A binder approaching the divalent-cation tolerance protein CutA of Thermus thermophilus faced a site of mixed chemistry. Helices, strands and loops placed acidic side chains, aromatic rings, aliphatic patches and polar main chain close together. The problem was to cover the nonpolar surface while compensating any polar group that lost its water in the process.

The target sequence was: MEEVVLITVPSEEVARTIAKALVEERLAACVNIVPGLTSIYRWQGEVVEDQELLLLVKTTTHAFPKLKERVKALHPYTVPEIVALPIAEGNREYLDWLRENTG

The starting binder was a nanobody (VHH) with the sequence: EVQLVESGGGLVQAGGSLRLFCAASGFPVSLFIMAWLRQAPGKRREWVADIYEDGTTYYADSVKDRFTISRDNAKNTVSLQMNSLKPEDTAIYFCARLKGPRGYGDVDIRSNIDYWGQGTQVTVSS

This is the structural model for those sequences.
Amino acid sequence: MEEVVLITVPSEEVARTIAKALVEERLAACVNIVPGLTSIYRWQGEVVEDQELLLLVKTTTHAFPKLKERVKALHPYTVPEIVALPIAEGNREYLDWLRENTG
Amino acid sequence: EVQLVESGGGLVQAGGSLRLFCAASGFPVSLFIMAWLRQAPGKRREWVADIYEDGTTYYADSVKDRFTISRDNAKNTVSLQMNSLKPEDTAIYFCARLKGPRGYGDVDIRSNIDYWGQGTQVTVSS
Repeated sequence: MEEVVLITVPSEEVARTIAKALVEERLAACVNIVPGLTSIYRWQGEVVEDQELLLLVKTTTHAFPKLKERVKALHPYTVPEIVALPIAEGNREYLDWLRENTG
Repeated sequence: EVQLVESGGGLVQAGGSLRLFCAASGFPVSLFIMAWLRQAPGKRREWVADIYEDGTTYYADSVKDRFTISRDNAKNTVSLQMNSLKPEDTAIYFCARLKGPRGYGDVDIRSNIDYWGQGTQVTVSS
């Protein structure tokens, strides 16, 4: 099953390091790096605000366990945001390409 | 896989110098706070020095002005130059990688070690 995995990162250098590793190791077919993310969240009883980047990772359910461990190894956060969303529908030819380039 | 391998330890007379090396694999050292810790016989492991992503360095009072932490991003190594060694510097020295909370606020990150090397022995004789 095809998935989009959302990963939040603190800097472009972290984003590029993770994205390249995932694609080179065939844990993802593609990673989009989206800058300009403003993150607002509660931390230790306070509402805090950070500037981050978002990775849109195109992968499969089969690859996700190894993908998660690889991201954790490269991510500087103790508890990184790694959330998988199933792709309900898509362009068949694109999804075929995604599967062919993952695994 | 993440690995840290220390080297450069040995026996040295008081007043001497040693340089320790930490070879990192599986991640770029430039993305993390890297640290040296040590454990003397019968004592708790103690922080010695760390180097932040931006290159900023910090030292324990006991080693300040005698030890220098540095990083070589091209070789993916961290090193500790130890000068004017004293018998109380005798310990197993460990290279460590630290992780922080989201945002890297004012949290004490020295307690957030996720990987350690096996250590290298430094023995300073009087």

Residues are numbered sequentially along each chain, not by an antibody convention. All structures and outcomes described here were computed predictions, and none was measured in a laboratory.

In the starting model, the binder engaged CutA through its CDR1 and CDR3 loops. In CDR1, P28, S30 and L31 met the target helix bearing E13, V14 and T17, while F32 lay against the target's L74, H75 and P76. In CDR3, R97, K99 and G100 hydrogen-bonded to the target main chain between K72 and T78, and P101 rested on the target's W43. The binder's R102 formed salt bridges with the target's E52 and E81, hydrogen-bonded to S39, made a backbone hydrogen bond to Y41, and lay against Y41 and Y77. Each variant was made from the best design so far, the incumbent, and compared with it.

For the K99F variant, the interface was predicted to bind far worse. The binder's lysine had hydrogen-bonded to the backbone of the target's K72, H75 and Y77, where a helix gave way to a loop, and had lain along P76, Y77 and T78. With phenylalanine, the binder could not be placed with confidence. An ammonium group suits exposed carbonyl oxygens, whereas a phenyl ring has no comparable donor, which probably accounted for the loss.

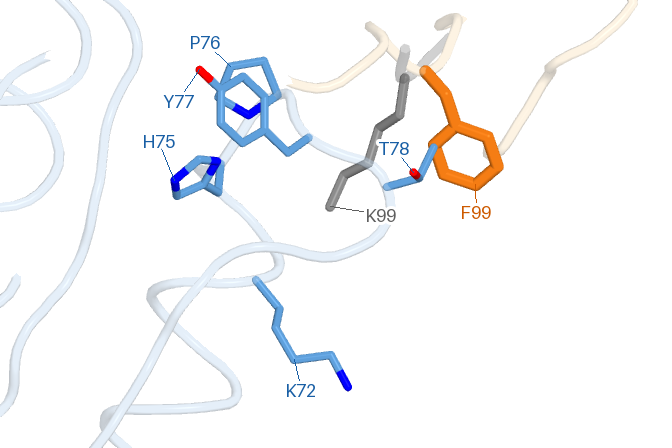
The K99F substitution beside target residues K72, H75, P76, Y77 and T78, with the old side chain in gray, the new one in orange and the target's residues in blue. Dashes in these pictures mark polar contacts in a single prediction; the text counts only contacts that most of the models share.

For modelled binding to the target, F27Y was essentially inconsequential. This CDR1 phenylalanine had only grazed the target's A73 and L74, and tyrosine grazed L74 alone. A backbone hydrogen bond from the binder's G26 to the target's R70 also disappeared. Both the ring and that bond therefore seemed peripheral, and the starting design remained the incumbent.

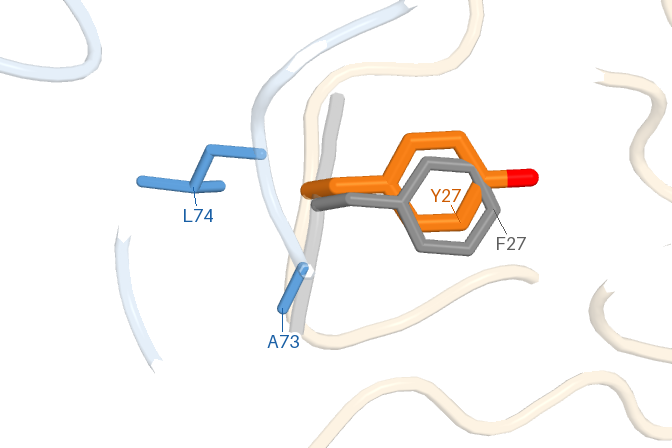
The F27Y substitution beside target residues A73 and L74.

Benchmarked against the incumbent, the K99Y variant ranked far lower for predicted binding. The lysine's hydrogen bonds to the target backbone gave way to a complex with no reliable geometry. Tyrosine can donate a hydrogen bond, but its hydroxyl is neutral and held at the end of a rigid ring. Together with K99F, this suggested that the site called for a slender, positively charged donor.

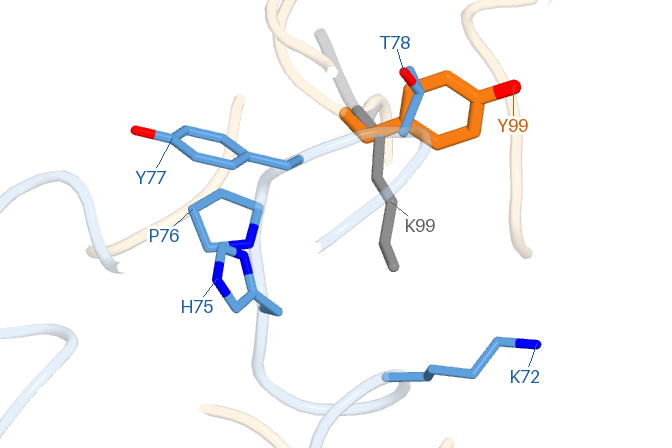
The K99Y substitution beside target residues K72, H75, P76, Y77 and T78.

With F32Q in CDR1, the interface was expected to bind worse. The phenylalanine had covered the target's L74, H75 and P76, and no dependable arrangement emerged for glutamine. A flexible, polar amide was probably a poor replacement for a broad nonpolar face against leucine and the rings of histidine and proline.

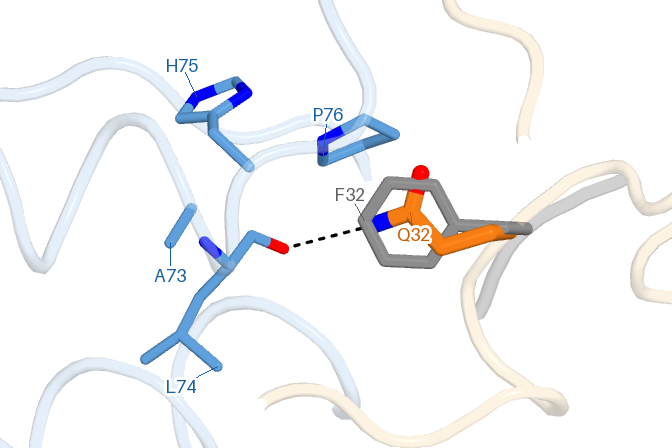
The F32Q substitution beside target residues A73, L74, H75 and P76.

For computed binding, S30H/V107H was harmful. In CDR1, H30 kept the hydrogen bond that serine had made to the target's E13 and added packing against it. In CDR3, H107 brushed the target's Q44, where valine had made no lasting contact. The bond from the binder's G26 to the target's R70 was lost, but F27Y had lost it without penalty. The contacts thus did not explain the decline, and neither substitution could be blamed alone.

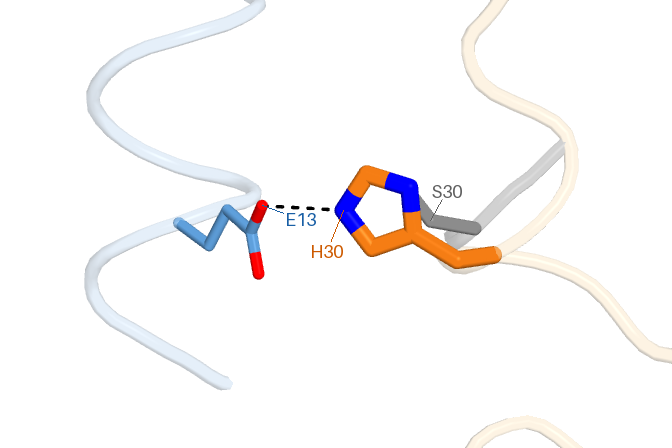
The S30H substitution beside target residue E13.

Set against the incumbent, the S30R/F32Y variant ranked far lower for predicted binding. The binder's S30 had bonded to the target's E13 and its F32 had covered L74 through P76, but the new complex was too uncertain for contacts to be assigned. Arginine can in principle pair with glutamate, and tyrosine preserves an aromatic ring. The bulk of the former or the cost of burying the latter's hydroxyl may have outweighed these merits, although their effects could not be separated.

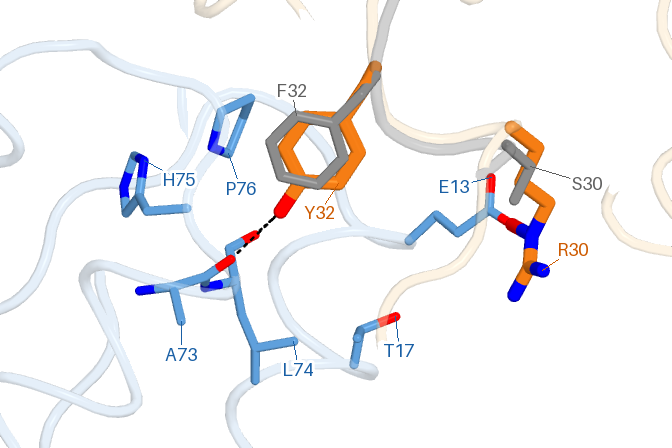
The S30R and F32Y substitutions beside target residues E13, T17, A73, L74, H75 and P76.

For the S30Y variant, the modelled interface bound worse. Serine's hydrogen bond to the target's E13 had no identifiable replacement, because the binder found no well-defined position. This variant isolated position 30 and suggested that a hydroxyl served better on a short side chain than on a large ring, a reading consistent with the histidine and arginine variants. The starting design was still the incumbent.

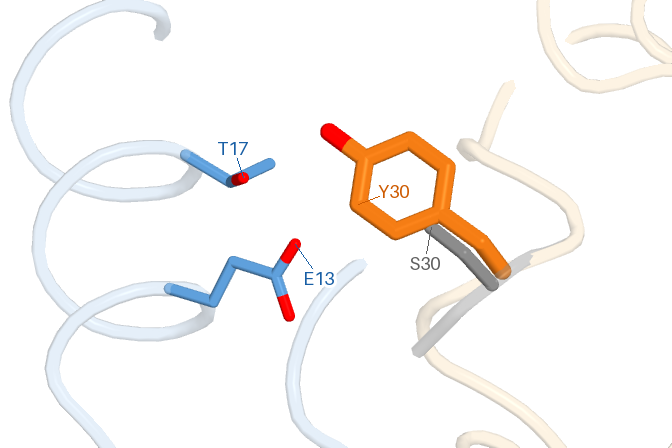
The S30Y substitution beside target residues E13 and T17.

For predicted binding to the target, L31I/G100I was beneficial, and this variant became the incumbent. In CDR1, I31 lay against the target's E13, V14 and T17, as leucine had. In CDR3, I100 retained glycine's main-chain hydrogen bonds with the target's P76 and T78, while the binder's G26 lost its bond to the target's R70. No new contact explained the gain. The branched I31 may have fitted the helix better, or replacing glycine may have restrained CDR3, but neither substitution was tested alone.

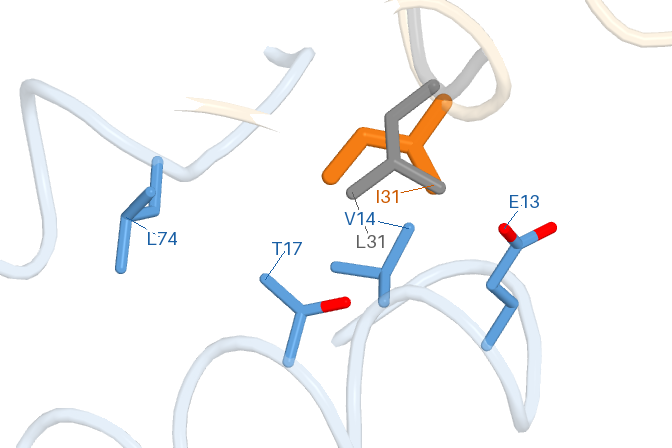
The L31I substitution beside target residues E13, V14, T17 and L74.

Benchmarked against the new incumbent, the I100M variant ranked about equally for computed binding and was not kept. Methionine preserved the main-chain pairing with the target's P76 and T78, an interaction that did not directly involve the side chain. The binder's G26 regained its bond to the target's R70, and its K99 bonded again to the backbone of Y77, with no evident benefit.

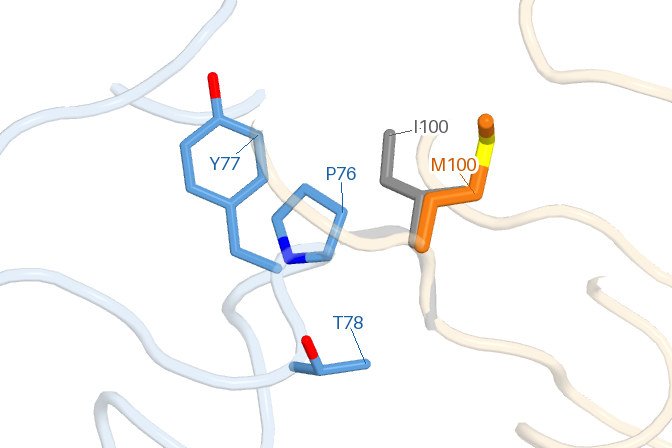
The I100M substitution beside target residues P76, Y77 and T78.

For the G103F variant, the interface was predicted to bind much as before. This CDR3 glycine had only skimmed the target's Y41 and W43. Phenylalanine settled against both and against V48, and the residue made a backbone hydrogen bond to W43. The bonds from the binder's G26 and K99 to the target's R70 and Y77, respectively, also returned. The larger footprint brought no advantage, perhaps because it came at a cost in loop conformation, and glycine was retained.

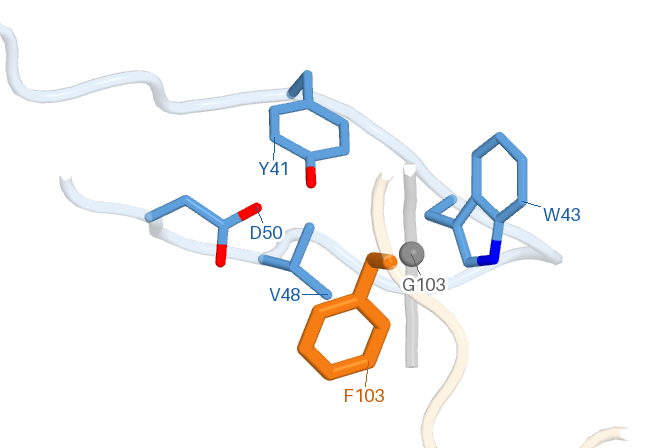
The G103F substitution beside target residues Y41, W43, V48 and D50.

For modelled binding, Y104R in CDR3 was beneficial, and it was carried forward alongside L31I/G100I. Tyrosine had rested on the target's W43, whereas arginine held no persistent contact, so direct interactions did not account for the improvement. One possibility was a diffuse attraction to the target's acidic residues in this region, such as E46 and E49.

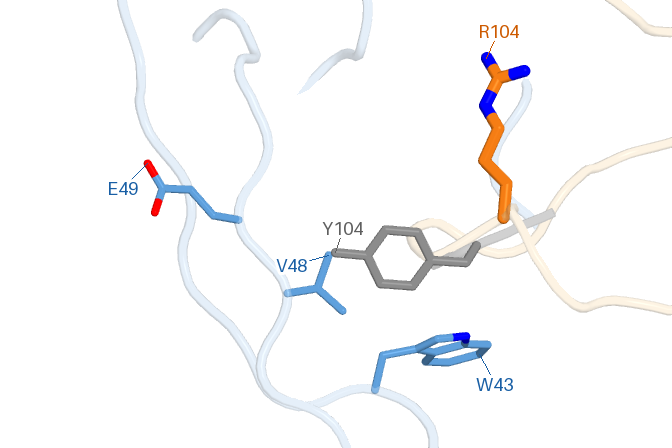
The Y104R substitution beside target residues W43, V48 and E49.

Compared with the incumbent that now carried R104, the I100M variant ranked about equally for predicted binding. Its main-chain bonds with the target's P76 and T78 were unchanged. Elsewhere, the binder's K99 gained a bond to the backbone of the target's Y77, its G103 a backbone bond to Y41, and its R104 a salt bridge with E46. Additional polar contacts again failed to improve the design, and isoleucine stayed.

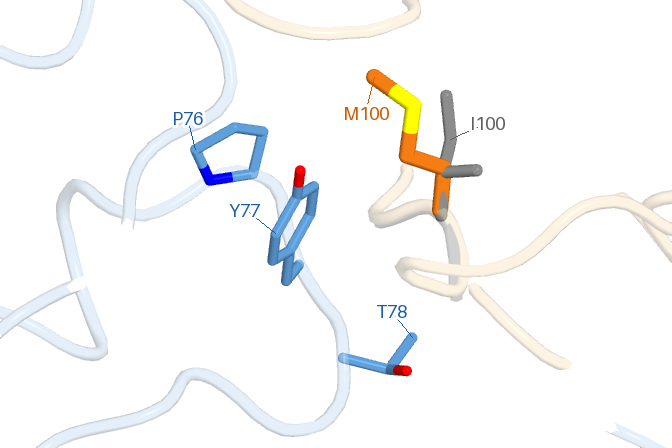
The I100M substitution shown with target residues P76, Y77 and T78.

With I100A, the interface was expected to bind better, and this variant became the incumbent. Alanine made the same main-chain hydrogen bonds with the target's P76 and T78 as glycine, isoleucine and methionine had, so the contacts did not distinguish them. A methyl group may have restrained the backbone while sparing it the bulk of the larger side chains. Alanine and glycine, however, were never compared in an otherwise identical binder.

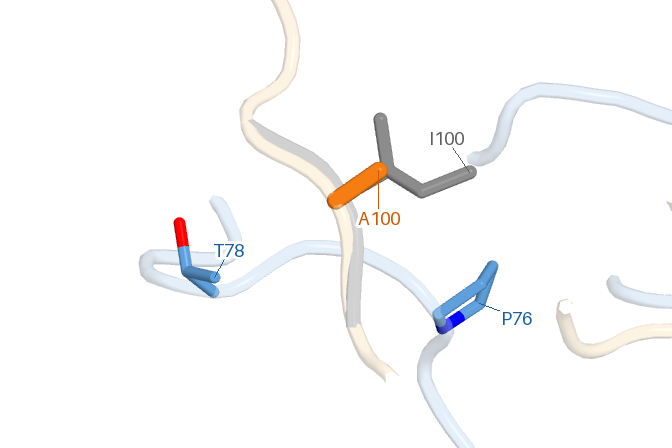
The I100A substitution beside target residues P76 and T78.

For predicted binding to the target, R97S/N112Y in CDR3 was severely harmful, and the incumbent stood. The binder's R97 had reached the backbone of the target's A73, while serine made no stable contact. At position 112, tyrosine lay against the target's T78, as asparagine had. The binder's R102 also lost its backbone bond to the target's Y41 and its salt bridge with E81. The disturbance thus appeared to spread along the loop, whether it began with the missing arginine, the added ring or both.

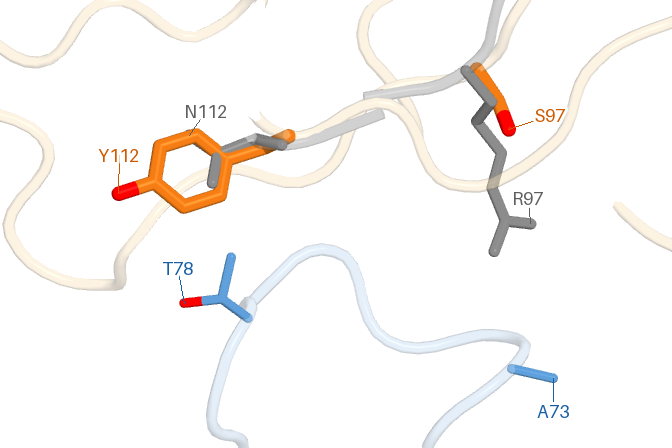
The R97S and N112Y substitutions beside target residues A73 and T78.

The best design overall carried L31I/G100A/Y104R relative to the start. It ranked far above the starting nanobody for predicted binding, and its interface was modelled with moderate confidence.

Its sequence was: EVQLVESGGGLVQAGGSLRLFCAASGFPVSIFIMAWLRQAPGKRREWVADIYEDGTTYYADSVKDRFTISRDNAKNTVSLQMNSLKPEDTAIYFCARLKAPRGRGDVDIRSNIDYWGQGTQVTVSS

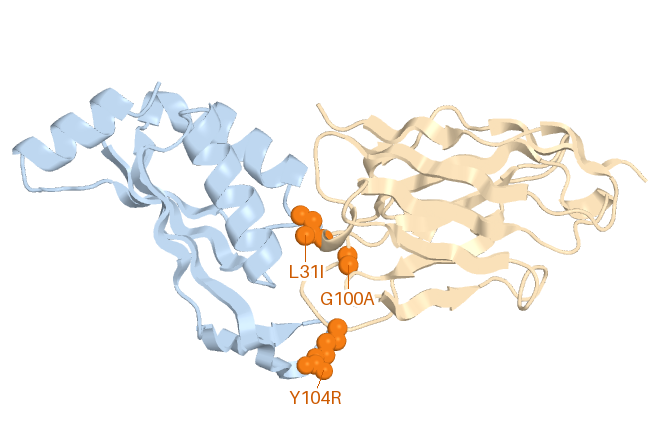
The whole final complex, with the target in pale blue, the binder in pale orange and the side chains that differ from the start as orange spheres.

Taken together, the predictions favored a binder that recognized the target's main chain from K72 to T78. On the binder, this meant a slender cationic donor at K99, a small residue such as alanine at position 100 for backbone pairing, and probably the long reach of R97. In CDR1 they favored a nonpolar ring at F32 over the target's L74 through P76, a branched aliphatic residue at position 31, and a small hydrogen-bonding residue at position 30 facing the target's E13. The best design also kept P101 on the target's W43 and R102 paired with the target's E52 and E81, although neither binder position was varied. At position 104, arginine was preferred to tyrosine despite having no steady partner.

The predictions disfavored aromatic rings at binder position 99, glutamine at 32, bulk at 30 and the combination R97S/N112Y. Extra contacts alone, including a ring at position 103 laid against the target's Y41 and W43, were not enough to improve predicted binding.